# Design review: a minibinder for a DUF4411 protein from Sulfobacillus

A tryptophan, with valines and leucines for company, is the most distinctive residue of the site examined here. It belongs to a DUF4411 domain-containing protein from Sulfobacillus, and the sequence shown may be just one domain of that protein. Every structure and binding effect described here is computed, and none is measured.

Target sequence: MPKPLCGSISRAHMSRLYCIDSSALFDLGRLYPPSIFPTLWDRLGDLVQSERLLAPEGVRDEILRGKPDDAVQMWANDHGSMFVPHVSLQSAVTKVLRMARRDGIDLNRVDQSNEADVWVVALAYSGDPQRIVVSHESIKGRNTPQIPRLCECVGITHMRAIGFMSQEAWTF

Starting binder: QDESEEDEEEEEDLELLMLFLEKMMRRAKRYIEEIRKKRSSSRGKSHRRSRSERDEAIFIYRLRRLRKAERALRRRRRRRQ

Modelled complex:
Amino acid sequence: MPKPLCGSISRAHMSRLYCIDSSALFDLGRLYPPSIFPTLWDRLGDLVQSERLLAPEGVRDEILRGKPDDAVQMWANDHGSMFVPHVSLQSAVTKVLRMARRDGIDLNRVDQSNEADVWVVALAYSGDPQRIVVSHESIKGRNTPQIPRLCECVGITHMRAIGFMSQEAWTF
Amino acid sequence: QDESEEDEEEEEDLELLMLFLEKMMRRAKRYIEEIRKKRSSSRGKSHRRSRSERDEAIFIYRLRRLRKAERALRRRRRRRQ
């Protein structure tokens, strides 16, 4: 007895939610500057406006340490609503750290990653539904706490910017 | 007796969060010292000095928030002991 396709299709229409790390934003800004690719950055802004794209405040801090008047910094200043205070994420950080330790992460190495990495994964983990993490970090070892490895530990989907744009069916 | 397993898990959570906060505080202190060292050696470049002062202020602010959170957790942990 074949099952109706309508039920499966309705689940595929749910809007996806994202959490983005500064590593992906910096690479997007370098490779696709807003002055040349304004549509890409307008679409990122649309995701922020609809609350589909968030980042922890540590990502904002990393962007603000860059050159004043940098295009990514200017874009981030125009989209400040995307940045989530770390105080609201402390419970999620605890859960991420516990699962990471049980999955073999050496928590004494937490200072060997970018300062926002744990916060990025905690934000994605804390949501209901959870968010997909977008970053350009690489795993540097099985016991180190980089974003893709932390995502593995807690069962969060990780993808690079190109995968994210493909997921949204973006063409330019 | 049923709550003793919840107390152990909460104590583990507090310990993990304090470890994380301590590591982040050490990292912020290290960045502040590196910024100050660079500023001392590049005296006379005022535009770089202004950017350096902004970067330092960001890390000082973050360090203050981290210390406040750590002190609150230490008070919570002592009350539970």
């Amino acid at each position: 007895m074949p099952k109706p396709l309508c039920g499966s299709i309705s689940r595929a229409h749910m809007s996806r939610l994202y959490c983005i790390d500064s590593s992906a934003l910096f690479d997007l800004g370098r490779l696709y500057p807003p002055s040349i690719f304004p549509t890409l950055w307008d679409r990122l802004g649309d995701l922020v406006q609809s609350e589909r794209l968030l980042a922890p405040e540590g990502v904002r801090d990393e962007i603000l340490r860059g050159k004043p008047d940098d295009a990514v910094q200017m874009w981030a200043n125009d989209h400040g609503s995307m940045f989530v205070p770390h105080v609201s994420l402390q419970s999620a950080v605890t859960k991420v750290l516990r699962m990471a330790r049980r999955d073999g992460i050496d928590l004494n190495r937490v200072d060997q990653s970018n300062e926002a990495d744990v916060w990025v994964v905690a934000l994605a983990y804390s949501g209901d539904p959870q968010r997909i993490v977008v970053s350009h970090e690489s795993i540097k070892g099985r016991n180190t706490p980089q974003i893709p490895r932390l995502c593995e530990c807690v069962g969060i989907t990780h993808m690079r910017a190109i995968g994210f744009m493909s997921q949204e069916a973006w063409t330019f | 007796q049923d709550e003793s397993e919840e107390d152990e898990e909460e104590e583990e959570d507090l310990e993990l969060l304090m470890l994380f906060l301590e590591k982040m505080m050490r990292r912020a202190k290290r960045y502040i010292e590196e910024i100050r060292k660079k500023r001392s050696s590049s005296r006379g470049k005022s535009h770089r000095r202004s950017r350096s002062e902004r970067d330092e202020a960001i890390f000082i602010y973050r360090l203050r928030r981290l210390r406040k959170a750590e002190r609150a957790l230490r008070r919570r942990r002592r009350r539970r002991q």

The binder is an 81-residue miniprotein with two helices, and at the outset it has no reliable modelled position on the target. Each trial mutates the best design so far and is compared with it. All mutations are in the binder.

Trial 1. D13E/L16I leaves predicted binding about the same. Both mutations are conservative changes in the first helix: one lengthens an acidic side chain, and the other moves the branch of a hydrophobic one. The binder cannot be placed with confidence before or after, so there are no contacts to interpret. The starting design stays.

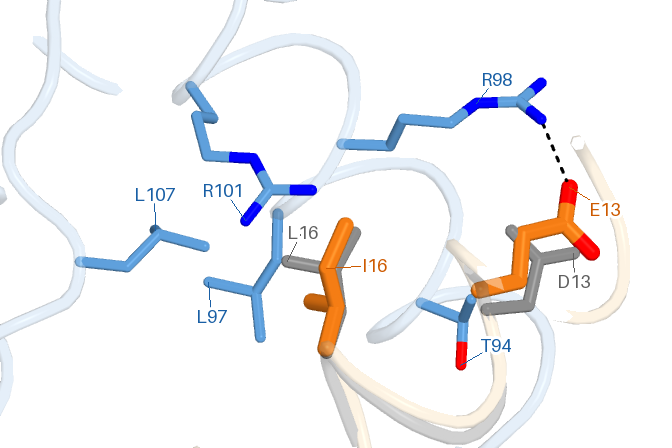
D13E/L16I near target Thr94, Leu97, Arg98, Arg101 and Leu107, with old side chains in gray, new ones in orange and target residues in blue. The close-ups each come from a single predicted structure, whose polar contacts are dashed; some don't hold up in repeat predictions, and the text doesn't count them.

Trial 2. D13L is inferior by the score and is dropped. It replaces a negative charge with a hydrophobic group. Since glutamate was tolerated here, an acid may suit the position, but neither design docks reliably enough for contacts to support that idea.

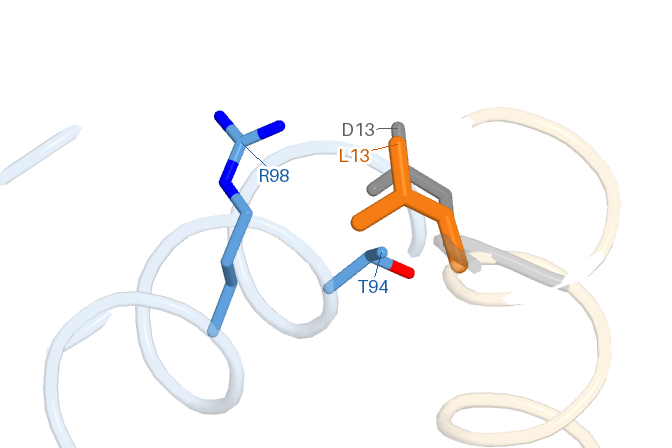
D13L with target Thr94 and Arg98.

Trial 3. S46G makes no appreciable difference to the score. Glycine should loosen the loop between the binder's helices, but the binding position remains uncertain and the mutation is not kept.

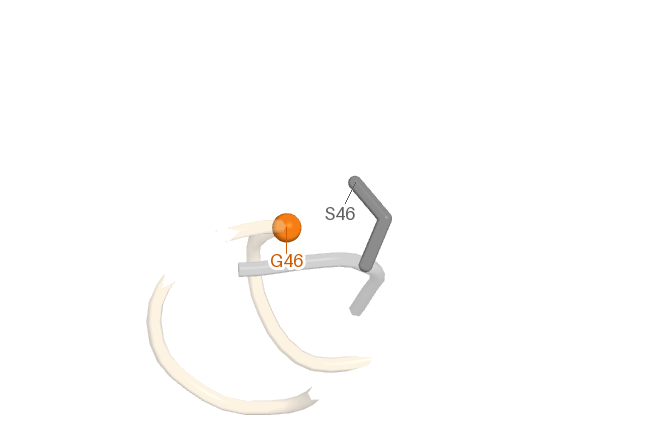
S46G, with the old binder laid onto the new pose and no target residue near enough to draw.

Trial 4. R51E scores about level with the starting design. Reversing this charge in the second helix still yields no dependable complex, so the result says little about the local chemistry. Arg51 stays.

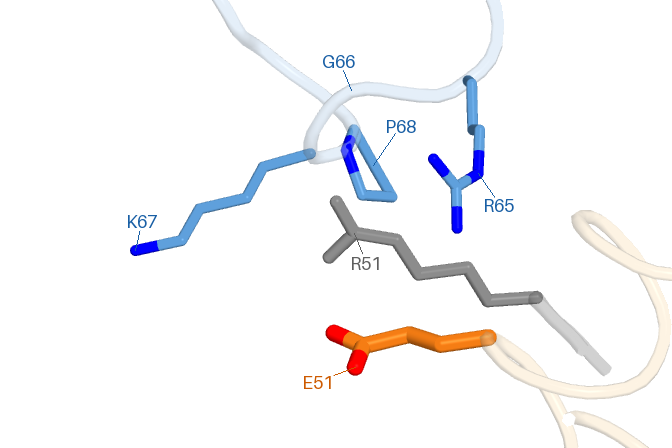
R51E beside target Arg65, Gly66, Lys67 and Pro68.

Trial 5. L17Y is predicted to stabilize the complex. Where the leucine design had no settled position, the binder now docks with Tyr17, in its first helix, against target Gln90, Val93 and Trp119. A broad ring with a polar tip plausibly suits this patch, where hydrophobic side chains meet an amide. This becomes the best design so far.

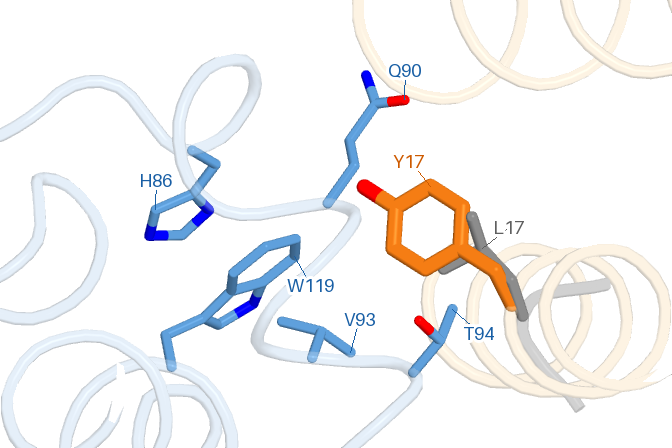
L17Y among target His86, Gln90, Val93, Thr94 and Trp119.

Trial 6. R30N/R54W is predicted to bind more weakly. Binder Arg30, in the first helix, had formed a salt bridge with target Asp111, while Arg54, in the second, only grazed the target loop at Gly66 and Pro68. The variant no longer docks convincingly. The lost charges or the bulky tryptophan could be responsible, and both mutations are discarded.

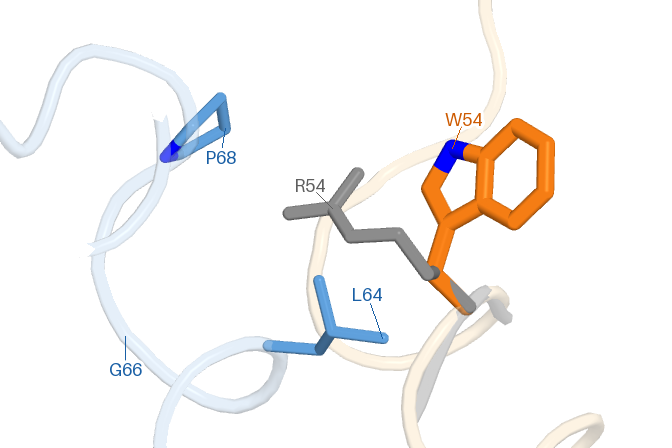
R54W near target Leu64, Gly66 and Pro68, with the variant laid onto the earlier design's pose.

Trial 7. R62S is predicted to destabilize the complex. From the second helix, binder Arg62 had made salt bridges with both Asp61 and Glu115 of the target. Serine is too short and has no charge to replace them, which probably explains why the binding position becomes uncertain. The arginine is retained.

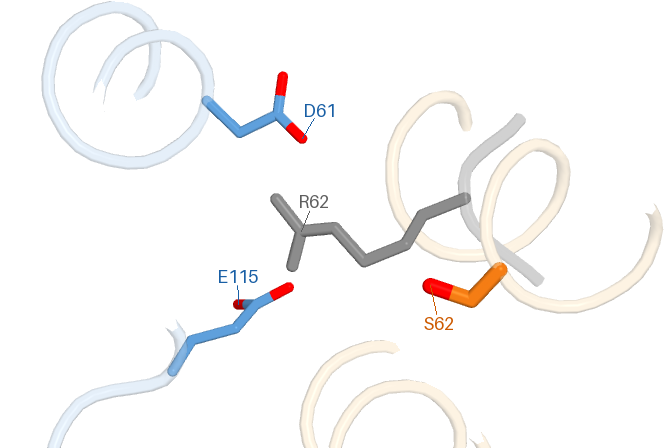
R62S opposite target Asp61 and Glu115, with the variant laid onto the earlier design's pose.

Trial 8. R30L has little effect on predicted binding. The salt bridge to target Asp111 disappears and leucine finds no lasting partner, while binder Phe59 gains a contact with target Glu115. That bridge therefore looks dispensable, and its loss alone is unlikely to explain trial 6. The mutation is not adopted.

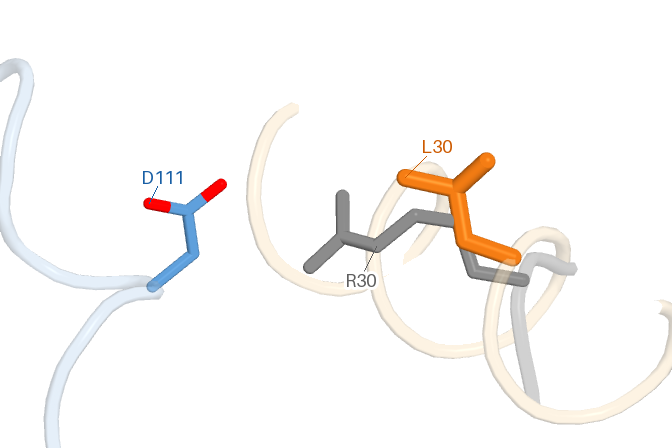
R30L with target Asp111.

Trial 9. E9Q/F20I leaves the score essentially unchanged. In the first helix, Gln9 still touches target Arg98 but cannot keep the glutamate's salt bridge. Phe20 had covered target Val93, Leu97, Val118 and Trp119, whereas the smaller isoleucine reaches only Trp119. New contacts may offset these losses: binder Glu12 rests against target Arg98, and binder Arg26 pairs with target Asp111. Neither mutation is carried forward.

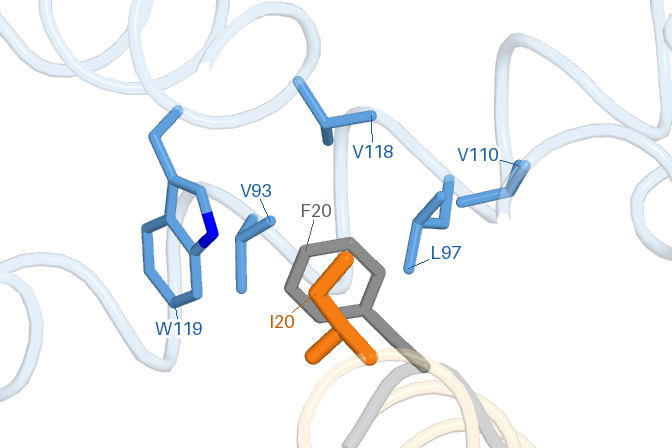
F20I facing target Val93, Leu97, Val110, Val118 and Trp119.

Trial 10. F59Y/A69L is predicted to bind much more tightly. Both positions lie in the second helix. Tyr59 keeps the phenylalanine's contact with target Arg65 and adds a hydrogen bond to it. Ala69 had no consistent partner, but leucine reaches target His86, Val87, Gln90 and Trp119, apparently filling space that a methyl group left open.

Elsewhere, binder Phe20 gains target Val110, binder Arg62 pairs with target Glu62, and binder Arg65 lies against target Glu57. This trial cannot divide the credit between the two mutations. Both join L17Y in the best design so far.

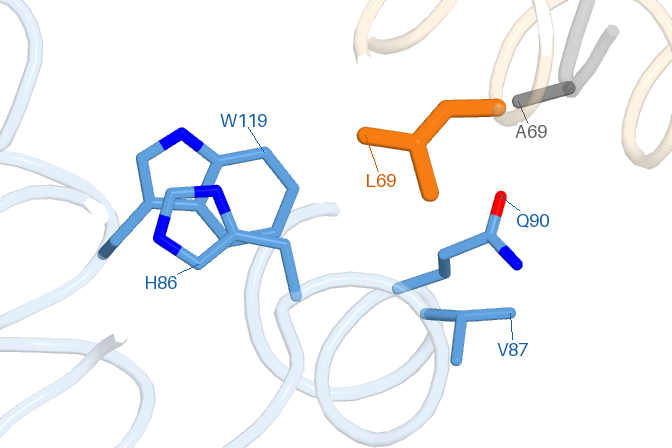
A69L against target His86, Val87, Gln90 and Trp119.

Trial 11. L69F is far inferior by the score. Leucine had fitted against target His86, Val87, Gln90 and Trp119, and with phenylalanine the binder loses its defined position. Hydrophobicity alone seems insufficient here, as the larger, rigid ring probably does not fit. Leu69 stays.

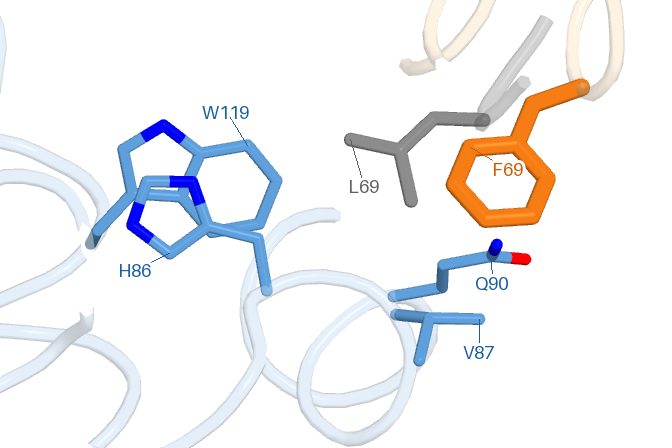
L69F with target His86, Val87, Gln90 and Trp119.

Trial 12. R65L/A72L is predicted to destabilize the complex severely. Binder Arg65, in the second helix, had formed salt bridges with target Glu57 and Asp61, while Ala72, further along, had no regular contact. The variant has no trustworthy docking. A leucine facing two acids is the likelier cause, though added bulk at position 72 may contribute. The pair is rejected.

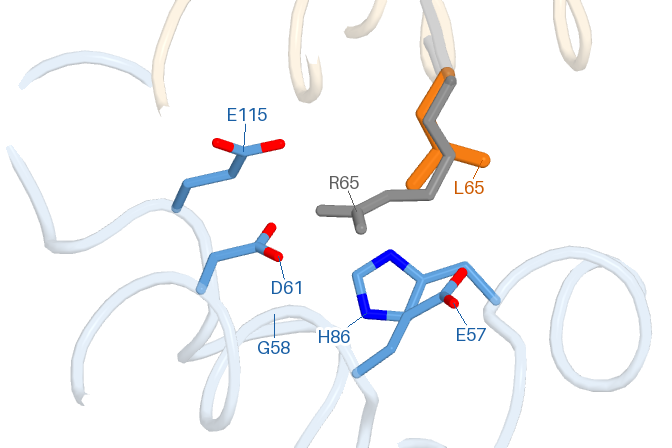
R65L near target Glu57, Asp61, His86 and Glu115, with the variant laid onto the earlier design's pose.

Trial 13. F20E is predicted to bind far more weakly. The phenylalanine had lain across target Val93, Leu97, Val110, Val118 and Trp119, and the glutamate variant cannot be placed reliably. Burying a carboxylate among these side chains should be costly. Isoleucine was tolerated in the paired change of trial 9, so nonpolar character may matter more than the ring itself. Phe20 is kept.

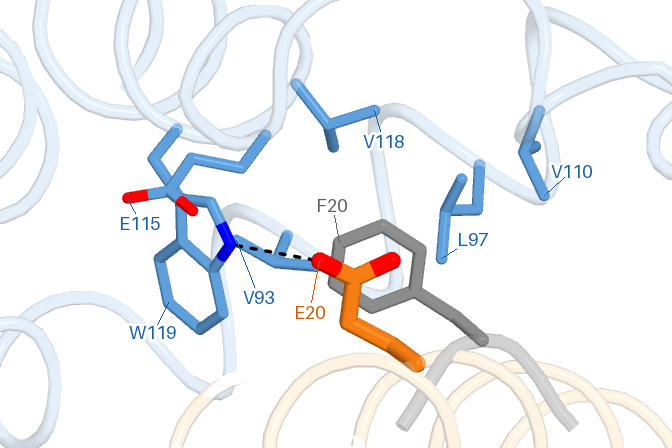
F20E among target Val93, Leu97, Val110, Glu115, Val118 and Trp119.

Trial 14. Y17R/L69Q is markedly inferior by the score. Tyr17 had hydrogen-bonded to target Gln90 and packed against it, Val93 and Trp119, but arginine merely brushes Thr94. Gln69 keeps none of the leucine's contacts.

The binder shifts, its Lys23 leaving target Val110 and its Met24 leaving Val110 and Asp111. Binder Glu12 and Arg26 form new salt bridges with target Arg102 and Asp111, respectively, which evidently do not compensate. Both mutations put polar groups where residues had covered Trp119, so either could be at fault, and neither is kept.

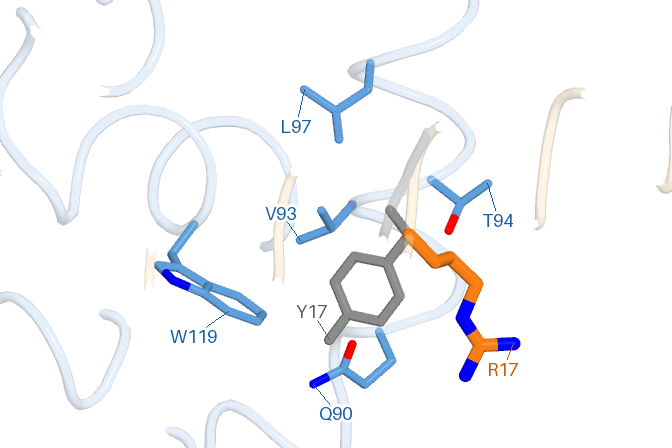
Y17R with target Gln90, Val93, Thr94, Leu97 and Trp119.

Trial 15. L16M is predicted to weaken binding. In the first helix, leucine had rested on target Arg98 and Arg101, and methionine keeps both while adding Leu97 and Leu107. Across the interface, binder Ile58 loses target Leu64. That loss, or the cost of ordering a flexible side chain, may outweigh the gains, but the contacts give no clear explanation. Leu16 stays.

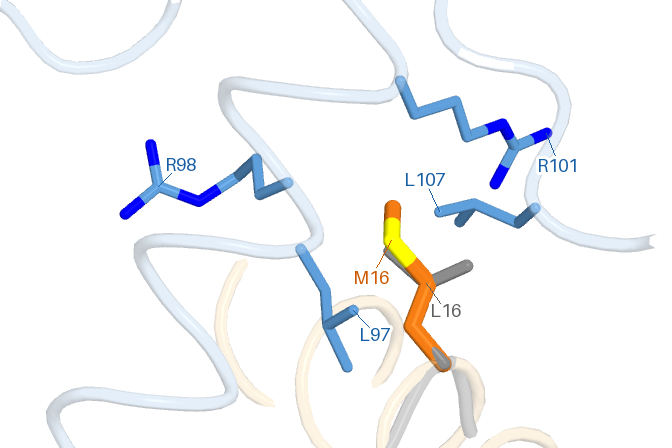
L16M beside target Leu97, Arg98, Arg101 and Leu107.

Trial 16. L66A is predicted to destabilize the complex greatly. Leu66, in the second helix, made only glancing contact with target Glu115, yet the alanine variant has no secure binding position. So slight a contact does not explain the result. The leucine, which is retained, may instead support the packing of the binder's own helices.

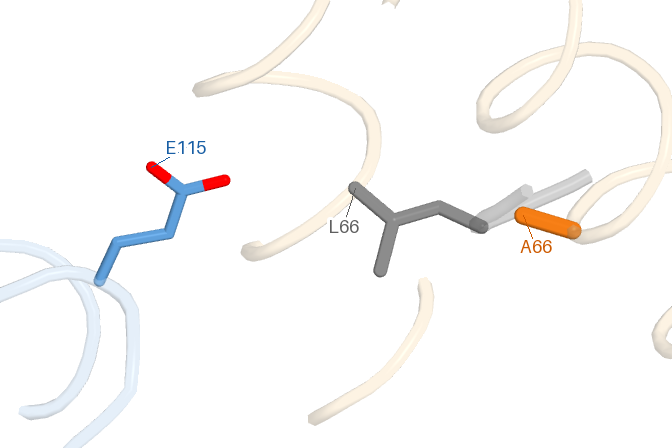
L66A with target Glu115.

Trial 17. R27Y is superior by the score. Arg27, in the first helix, had touched target Asp111 and hydrogen-bonded to the backbone of Asp111 and Ser113. Tyrosine gives up those bonds and lies against Asp111 and Gln112.

Binder Lys23 trades its packing on target Val110 for hydrogen bonds to the backbone of Asn108 and Val110. Binder Tyr59 gains target Gln112, while Leu16 loses target Arg98. The ring may seat this target loop better, letting neighbouring residues engage it. R27Y enters the best design so far.

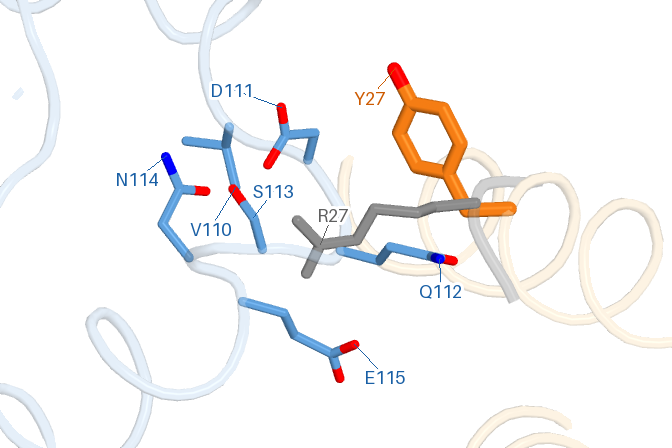
R27Y along target Val110, Asp111, Gln112, Ser113, Asn114 and Glu115.

Trial 18. E3L is predicted to bind about as well as its parent. Neither residue makes a persistent target contact from the start of the first helix, so the change in chemistry probably matters little. Binder Tyr59 loses its contact with target Gln112 at no evident cost. The mutation is not taken up.

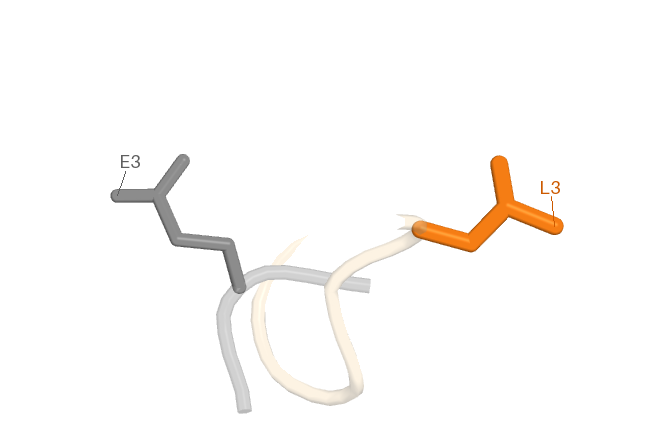
E3L, with the old binder laid onto the new pose and no target residue within drawing range.

The best design overall comes from trial 17 and carries L17Y/R27Y/F59Y/A69L. It is far superior to the starting design by the score, and its interface is predicted with confidence.

Final binder: QDESEEDEEEEEDLELYMLFLEKMMRYAKRYIEEIRKKRSSSRGKSHRRSRSERDEAIYIYRLRRLRKLERALRRRRRRRQ

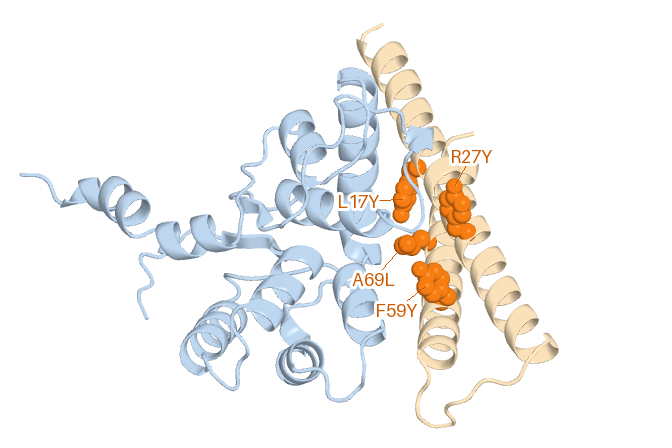
The whole final complex, with the target in pale blue, the binder in pale orange and side chains that differ from the start as orange spheres.

## What this target wants

The predictions favor hydrophobic cover over target Trp119 and its neighbours, supplied by both binder helices. Position 17 suits tyrosine, which packs there and hydrogen-bonds to target Gln90. Position 20 needs a nonpolar side chain, with phenylalanine giving broad coverage. Position 69 is best served by leucine among the residues tried.

Around this core, the predictions favor complementary charge. Binder Arg62 pairs with target Asp61, Glu62 and Glu115, and binder Arg65 with target Glu57 and Asp61. Binder Glu12 and Asp13 meet target Arg101 and Arg98, respectively. At the target loop around Asp111, tyrosine is preferred to arginine at position 27, with binder Lys23 bonding to the backbone nearby. Tyr59 also reaches this loop, though its own contribution was never isolated.

The computed results argue against an acid at position 20, a phenylalanine at 69, polar replacements at 17 and 69 together, and removing the charge at 62 or, less certainly, at 65. They also favor keeping Leu16 and Leu66, for reasons that target contacts do not fully explain.